The target is the bacterial motility quorum-sensing regulator, a GCU-specific mRNA interferase toxin.

Its sequence is: MEKNTPHCKLADVQGLARVGKIRITKSAVIGAAALGFGPAAIVETLMSLDRRDFRKSMTTYADHRVWQDVYCAATEAGMVYLKLTVVDDVLVVSFKEL

Our starting antibody Fv, numbered sequentially along each chain, is: VH: QVQLQESGPGLVKPSETLSLTCTVSGFPVKSYSWHWVRQAPGKGLEWLGVIYELGKTRYNTPFTSRLTISVDTSKNQFSLKLSSVTAADTAVYYCARFSPRPKHHWGQGTLVTVSS VL: EIVLTQSPDFQSVTPKEKVTITCRASQSVGRNLHWYQQKPDQSPKLLIKHADRLLSGIPSRFSGSGSGTDFTLTINSLEAEDAATYYCQQFAGQPSTFGQGTKLEIK

The predicted pose of the binder on its target:
């Protein structure tokens, strides 16, 4: 399922990340590494997001109750697809070249 | 607060290697991407290349055979080497950090003159 | 390579006037475009990131607009201290490129 509104408010996501409540999946780490980025660049990109960077929210294939918000963000390595959700902490699910 | 400062010789002979160092304070050099930009006297800005957090480099096309960007984490520095220089390489050289966060950081620039 | 073409190359302006500088990209850069001010013998200073996000500490008379290929930097009510050269920069494609610059001088 998809929707055109964020499941989590971006300000709340960024608030959690600011206090270190952020986790990054291995898939997101690998995707960032292909661009030459490490975890710091993932966090900086997330913190730079704007409402206009939002693309869609979607449920996971495995559990239709879990929503993930998709953003397309500008970075110094080009445009990036960033997918995140909140489970207590922010979880960066995907980070890759667009 | 992040500060960048270029250092190196101001005069380089033609055909030799131009070598500059950027000293970074306030940030671990290992954690971010670092760029070099230059500006020939009276001319515009020209992006030279980047070294990303994990060591991947990308160079502007005219420089791919002559340019090397590297990092020295023990000194918290990154550097530029440009081989086989000519008078056309005379410029102010800037080191820079370009980040998606609110600030870009530039060094103050250092003039390098290529002359006999 | 993405070419950024600024217009005008040069403009002599009177204080208090509105000034508009354009930057056109040879292909879409989305909003991955930044504006810098550079005064003589100084490093460039970022004014606006991502087309229209004004940086903290930059006077509100500066604004940016656009996306895709056509971008505008506007200075409402020019001040004498705004005499400088202005550059746009993109990071959407590799290599990153700058526009050729727009020099503003005070009449």
């Amino acid at each position: 399922m998809e929707k055109n509104t964020p499941h989590c408010k971006l300000a709340d996501v960024q608030g959690l990340a600011r206090v270190g409540k952020i986790r990054i999946t291995k898939s997101a780490v690998i995707g960032a590494a292909a661009l030459g980025f490490g975890p710091a660049a993932i966090v900086e990109t997330l913190m730079s997001l704007d409402r206009r960077d939002f693309r869609k929210s979607m449920t996971t294939y495995a559990d239709h109750r879990v929503w993930q918000d998709v953003y397309c963000a500008a970075t110094e390595a080009g445009m990036v697809y960033l997918k995140l959700t909140v489970v207590d902490d922010v979880l960066v699910v995907s980070f890759k070249e667009l | 607060q992040v500060q960048l400062q270029e250092s190196g010789p101001g005069l380089v002979k033609p055909s030799e290697t131009l070598s500059l160092t950027c000293t970074v304070s306030g940030f671990p050099v290992k954690s971010y991407s670092w760029h070099w930009v230059r500006q020939a006297p009276g001319k515009g800005l020209e992006w030279l290349g980047v070294i990303y957090e994990l060591g991947k480099t990308r160079y502007n096309t005219p420089f791919t055979s002559r340019l090397t960007i590297s990092v020295d984490t023990s000194k918290n520095q990154f550097s530029l080497k440009l081989s086989s220089v000519t008078a056309a390489d005379t410029a102010v050289y800037y080191c820079a950090r370009f980040s998606p966060r609110p600030k870009h950081h530039w060094g103050q620039g250092t003039l390098v003159t290529v002359s006999s | 390579e993405i070419v950024l073409t600024q217009s005008p190359d040069f403009q002599s302006v009177t204080p208090k006037e509105k000034v508009t500088i354009t930057c056109r990209a040879s292909q879409s850069v989305g909003r991955n475009l930044h504006w810098y001010q550079q005064k003589p013998d100084q490093s460039p200073k970022l004014l606006i990131k991502h087309a229209d996000r004004l940086l903290s500490g930059i006077p509100s008379r500066f604004s940016g607009s656009g996306s895709g290929t056509d971008f505008t930097l506007t200075i409402n009510s020019l001040e004498a201290e705004d005499a400088a050269t202005y550059y746009c920069q993109q990071f959407a494609g590799q290599p990153s490129t700058f526009g050729q610059g727009t020099k503003l001088e005070i009449k």

Every structure and binding effect here is computed rather than measured, and could be mistaken.

The first trial pairs heavy p.Tyr32Leu with heavy p.Phe98Tyr. The old tyrosine lies against target Ala40 and hydrogen-bonds to Glu44, while the phenylalanine grazes target Glu76. The pair is predicted to be advantageous and becomes the running best. The leucine covers target Ala40, Ala41 and Glu44, and heavy Glu53 gains hydrogen bonds to the backbone of both alanines. Heavy Tyr98 still only grazes its neighbour. A closer fit against the helix may explain the gain, though we cannot credit either edit alone.

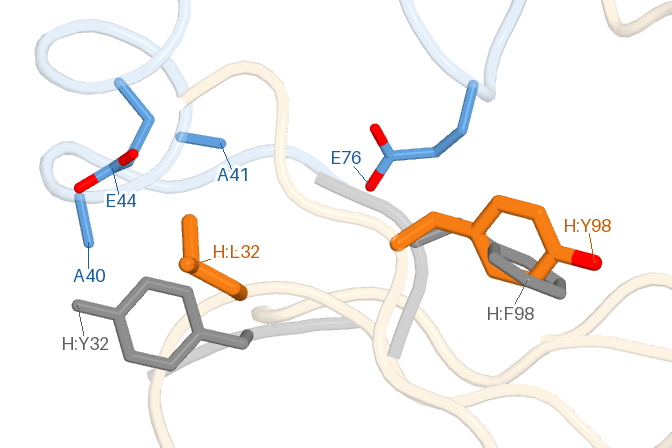
Heavy p.Tyr32Leu and p.Phe98Tyr beside target Ala40, Ala41, Glu44 and Glu76, with old side chains gray, new ones orange and target residues blue. These views use one predicted model apiece and draw its polar contacts as dashes; the text goes by what most predictions agree on, which may be fewer bonds.

Next come heavy p.Leu54Gly and heavy p.Tyr98Phe. The leucine rests on target Ala33 and the Gly36 to Gly38 loop, sharing a backbone hydrogen bond with Gly36; the tyrosine skims target Glu76. The predicted effect is strongly negative. Glycine hardly reaches the loop, and the backbone bond disappears, while the phenylalanine's contact stays faint. Lost packing and a floppier backbone are plausible causes, although the edits are not separated.

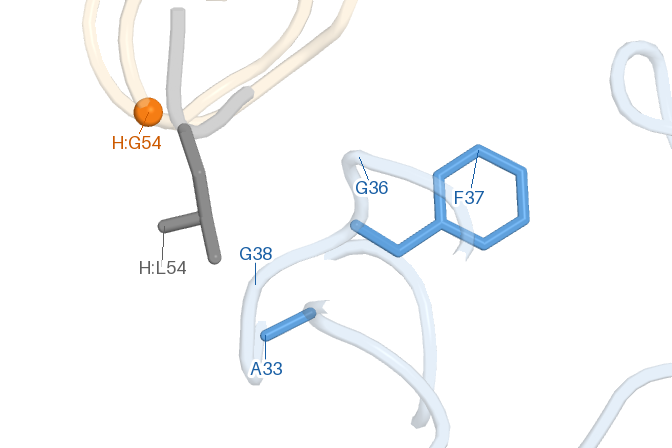
Heavy p.Leu54Gly with target Ala33, Gly36, Phe37 and Gly38.

Now take heavy p.Arg101Tyr, where the arginine forms a salt bridge with target Glu44 and touches Met47. This is expected to be a weaker binder than the running best. Tyrosine keeps target Met47 and hydrogen-bonds to target Arg18, while heavy Arg97 takes over the salt bridge. With Glu44 still paired, the contacts do not clearly explain the loss.

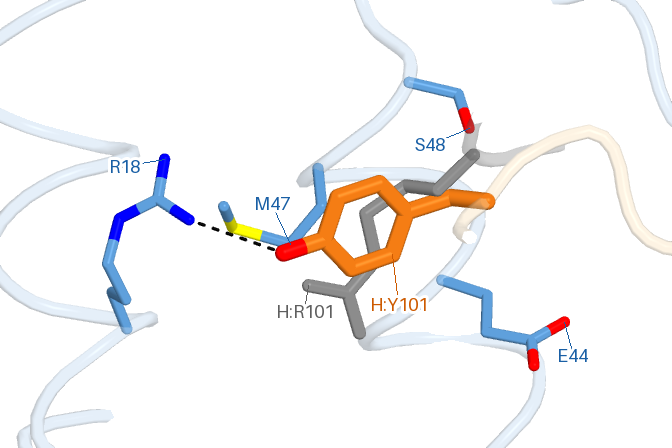
Heavy p.Arg101Tyr among target Arg18, Glu44, Met47 and Ser48.

The fourth trial combines heavy p.Tyr52Val and light p.Asp52Gln. The tyrosine lies across target Gly36, Phe37 and Ala77, and the aspartate pairs with target Arg52. Together they are predicted to be severely damaging. No reliable bound arrangement emerges, so we have no new contacts to read. Shrinking the ring, removing the charge, or both could be responsible.

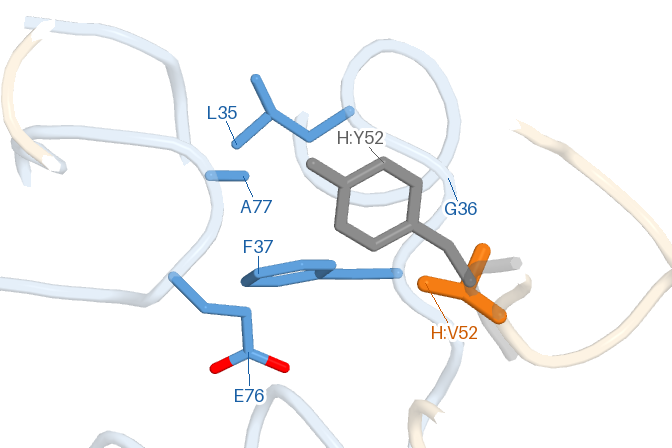
Heavy p.Tyr52Val, laid onto the earlier design's pose, near target Gly36, Phe37 and Ala77.

Consider light p.Gly30Tyr, at a glycine with no lasting target contact. The edit is expected to help, and it joins the running best. The new ring settles on target Met79, which light Asn32 now touches too. Covering that hydrophobic side chain probably supplies packing that glycine cannot offer.

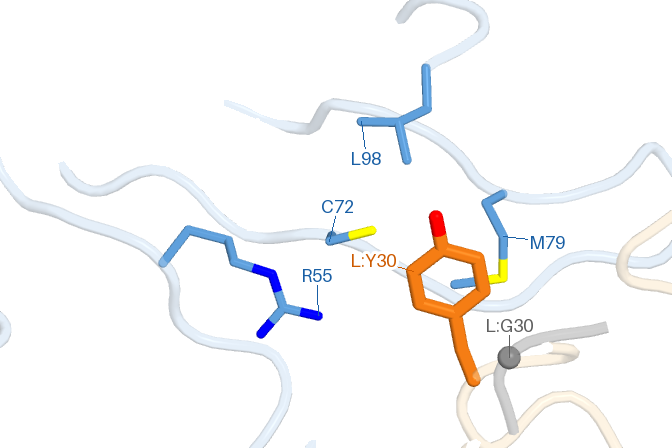
Light p.Gly30Tyr with target Arg55, Cys72, Met79 and Leu98.

We turn to light p.Asn32Met with light p.Gln94Tyr. The asparagine sits against target Ala74 and Met79 and hydrogen-bonds to the Thr75 backbone; the glutamine brushes target Glu76 to Gly78. This combination is predicted to be very harmful. Methionine touches target Ala74 and Thr75 without the hydrogen bond, and light Phe91 loses its backbone bond to target Gly78. The tyrosine bonds to the backbone of target Glu76, apparently too little to offset a loosened hold on this loop.

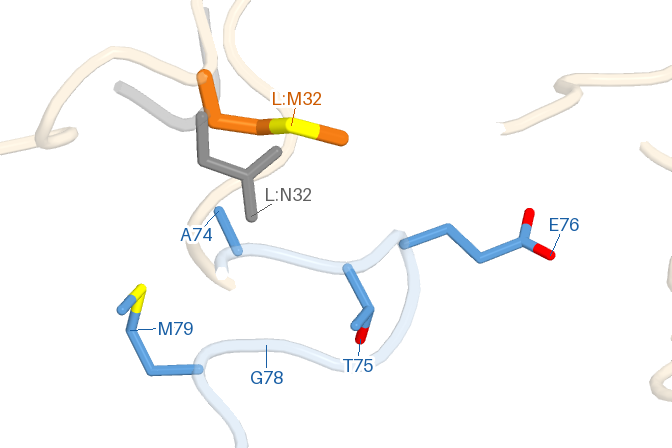
Light p.Asn32Met beside target Ala74, Thr75, Gly78 and Met79.

Heavy p.Pro102Leu changes a proline that makes no consistent contact with the target. We get what is expected to be a much weaker binder. Leucine makes none either, yet contacts elsewhere with target Ala74, Glu76 and Met79 drop away. Proline restricts its backbone, so it may hold the third heavy-chain binding loop in a shape that positions other residues.

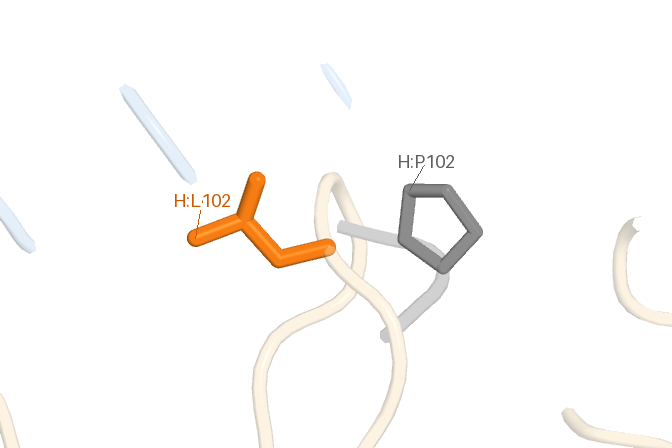
Heavy p.Pro102Leu, with the old binder laid onto the new pose and no target residue close enough to draw.

With heavy p.Tyr52Phe, we edit a tyrosine that now touches target Gly36, Phe37, Glu76 and Ala77 and hydrogen-bonds to the Glu76 backbone. The edit is predicted to be tolerated, without a gain, so the running best stays. Phenylalanine keeps the packing and drops the bond, suggesting that the ring matters more than its hydroxyl.

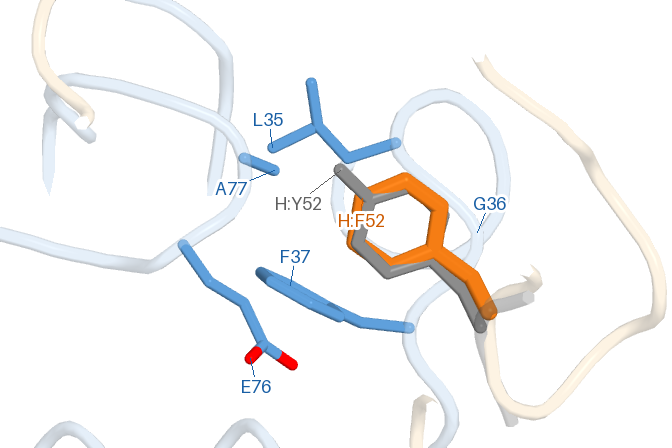
Heavy p.Tyr52Phe against target Gly36, Phe37, Glu76 and Ala77.

Light p.Gln94Leu replaces the glutamine that skims target Glu76 to Gly78. The predicted effect is neutral, and we keep glutamine. Leucine leans on target Ala77, while heavy His35 loses a hydrogen bond to target Glu76; perhaps these changes cancel.

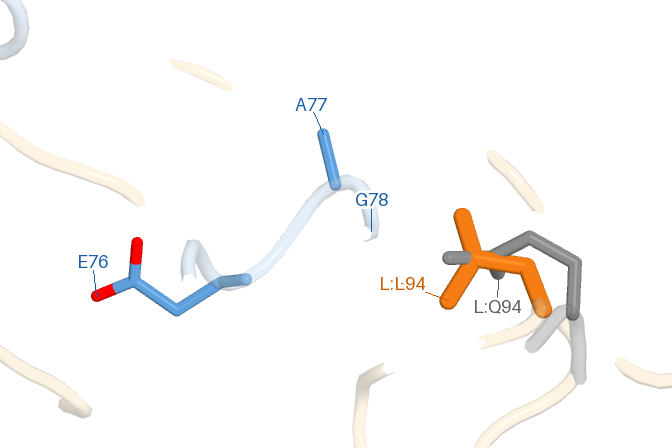
Light p.Gln94Leu near target Glu76, Ala77 and Gly78.

In the tenth trial, light p.His50Ala removes a ring resting on target Ala74. This is predicted to be harmless, though it is not carried forward. Alanine has no stable target contact, and heavy Glu53 regains a hold on target Ala40. The histidine's packing seems dispensable.

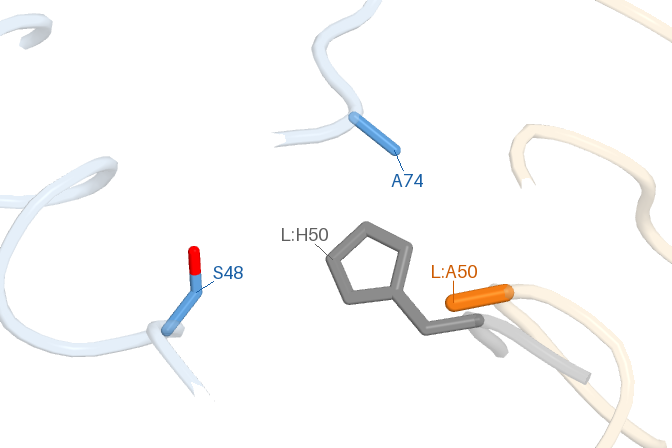
Light p.His50Ala with target Ser48 and Ala74.

Now heavy p.Tyr98Phe comes with heavy p.Arg101Phe. In the running best, the tyrosine contacts target Glu76 and the arginine bridges to target Glu44. Predicted binding is about unchanged, and neither edit is kept. Heavy Phe101 spreads over target Glu44, Met47 and Ser48, heavy Phe98 barely reaches Glu76, and heavy Arg97 again supplies the salt bridge. Arginine thus seems replaceable at heavy 101, but why this pair fares better than the earlier tyrosine edit is unclear.

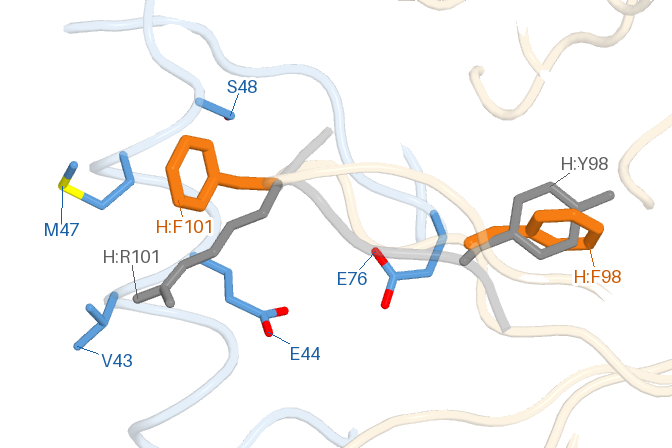
Heavy p.Arg101Phe and p.Tyr98Phe beside target Glu44, Met47, Ser48 and Glu76.

Next is heavy p.Ser31Trp, at a serine that only just reaches target Ala40. It is predicted to be helpful and enters the running best. Tryptophan lies against that alanine, and heavy Glu53 recovers its packing and backbone hydrogen bond there. The broad ring probably covers a patch of helix that serine leaves exposed.

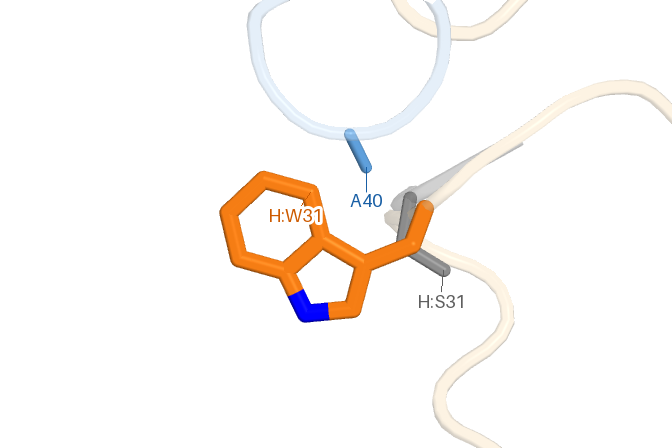
Heavy p.Ser31Trp next to target Ala40.

Light p.Asn32Met returns, this time with light p.Gln94Arg. The asparagine still holds target Ala74, Thr75 and Met79, and the glutamine still brushes Glu76 to Gly78. The pair is expected to hurt. Arginine finds a salt bridge with target Glu97, but the hydrogen bonds to the target backbone at Thr75 and Gly78 vanish again, and light Tyr30 leaves Met79. That repetition casts suspicion on the methionine without isolating it.

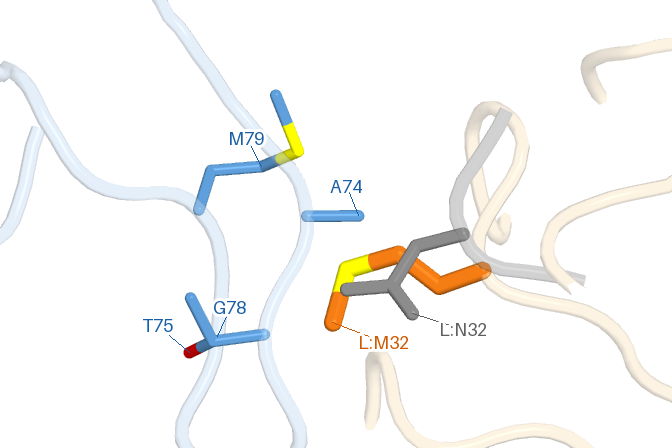
Light p.Asn32Met among target Ala74, Thr75, Gly78 and Met79.

Light p.Arg53Phe swaps out an arginine hydrogen-bonded to the backbone of target Ser48. The predicted effect is negligible, so the running best stands. Phenylalanine makes no persistent contact, which suggests that the original bond contributes little.

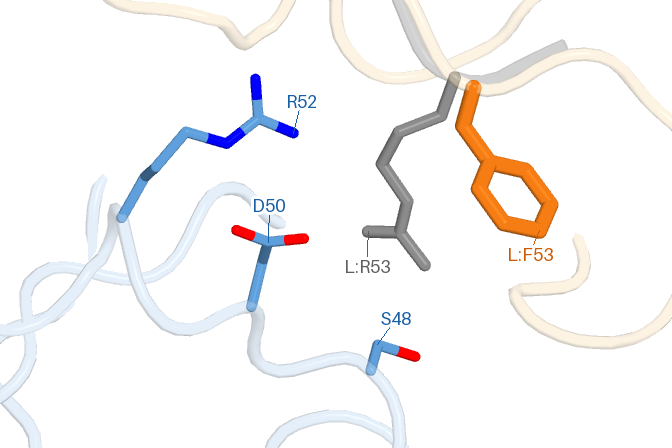
Light p.Arg53Phe near target Ser48, Asp50 and Arg52.

Then we have heavy p.Leu32Phe with light p.Arg53Trp. The leucine spans target Ala40, Ala41 and Glu44, and the arginine bonds to target Ser48. Here the predicted effect is negative. Tryptophan touches Ser48, but phenylalanine loses steady contact with the helix, and heavy Trp31 comes off target Ala40. A ring may fit heavy 32 poorly, in keeping with the first trial, although both trials include another edit.

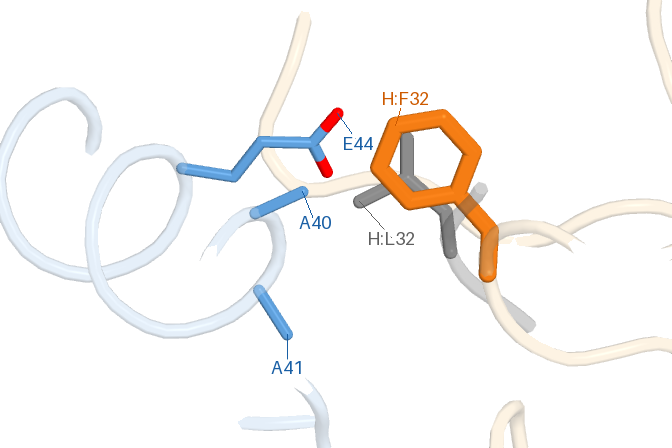
Heavy p.Leu32Phe with target Ala40, Ala41 and Glu44.

Take heavy p.Ser33Gly together with light p.Asn32Gly. The serine grazes target Glu76, while the asparagine engages target Ala74, Thr75 and Met79. This design is expected to be a far weaker binder. Heavy Gly33 bonds to Glu76 through its own backbone, but light Gly32 retains only a faint touch on Ala74, and contacts with target Ala40 are lost too. Missing interactions and added flexibility could both contribute.

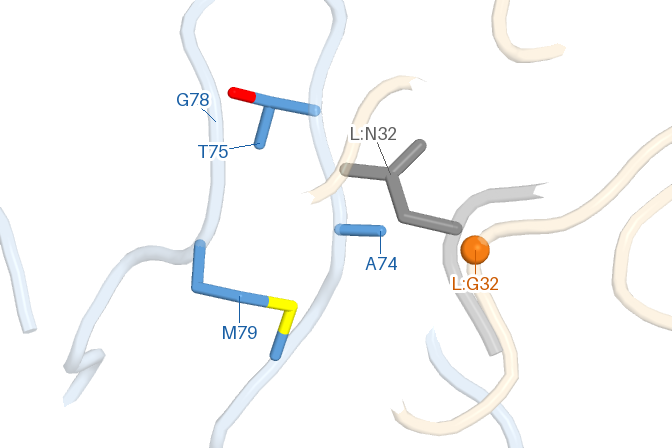
Light p.Asn32Gly beside target Ala74, Thr75, Gly78 and Met79.

Light p.Pro95Arg alters another proline with no regular target contact. It is predicted to be tolerated, with no advantage, and is not kept. Arginine also stays clear of the target, while light Gln94 gains a hydrogen bond to target Glu97. This loop apparently depends little on its proline.

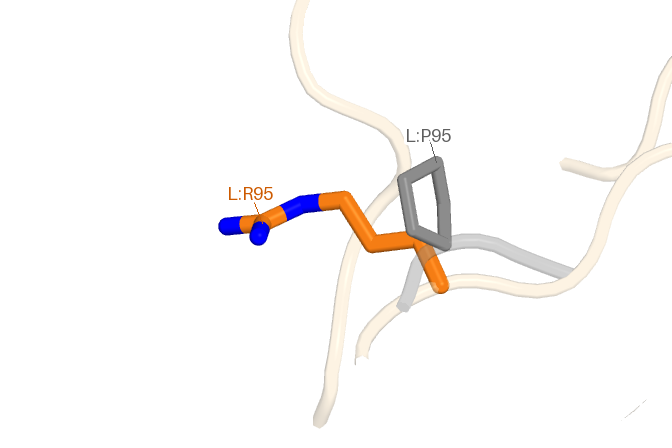
Light p.Pro95Arg, with no target residue close enough to draw.

The overall best design therefore carries heavy p.Ser31Trp, p.Tyr32Leu and p.Phe98Tyr, plus light p.Gly30Tyr. It is expected to be a much stronger binder than the start, and its interface is modelled with confidence.

Its sequence is: VH: QVQLQESGPGLVKPSETLSLTCTVSGFPVKWLSWHWVRQAPGKGLEWLGVIYELGKTRYNTPFTSRLTISVDTSKNQFSLKLSSVTAADTAVYYCARYSPRPKHHWGQGTLVTVSS VL: EIVLTQSPDFQSVTPKEKVTITCRASQSVYRNLHWYQQKPDQSPKLLIKHADRLLSGIPSRFSGSGSGTDFTLTINSLEAEDAATYYCQQFAGQPSTFGQGTKLEIK

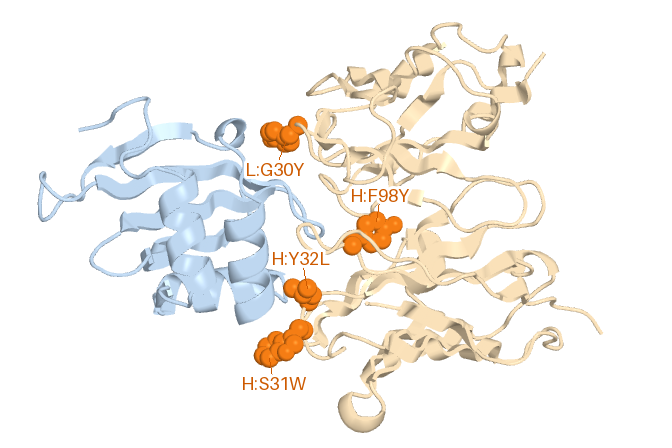
The whole final complex, with the target pale blue, the binder pale orange and side chains that differ from the start as orange spheres.

So what does this target want? The predictions favor large aromatics where small residues leave its surface uncovered: tryptophan at heavy 31 over target Ala40, and tyrosine at light 30 over target Met79. Around target Gly36, they favor a ring at heavy 52, hydroxyl optional, and leucine at heavy 54. They also lean toward leucine at heavy 32 against the helix, asparagine at light 32 for the target's Thr75 backbone, and aspartate at light 52 opposite target Arg52. Apart from the two added aromatics, these preferences rest mainly on paired edits.

The predictions favor preserving the backbone bonds from heavy Glu53 and Leu54 to target Gly36, and from light Phe91 to target Gly78, while leaving some freedom at light 50, 53, 94 and 95. They argue against glycine in place of well-packed side chains, methionine at light 32, tyrosine at heavy 101, and trading heavy Pro102 for leucine, even though that proline has no steady contact with the target.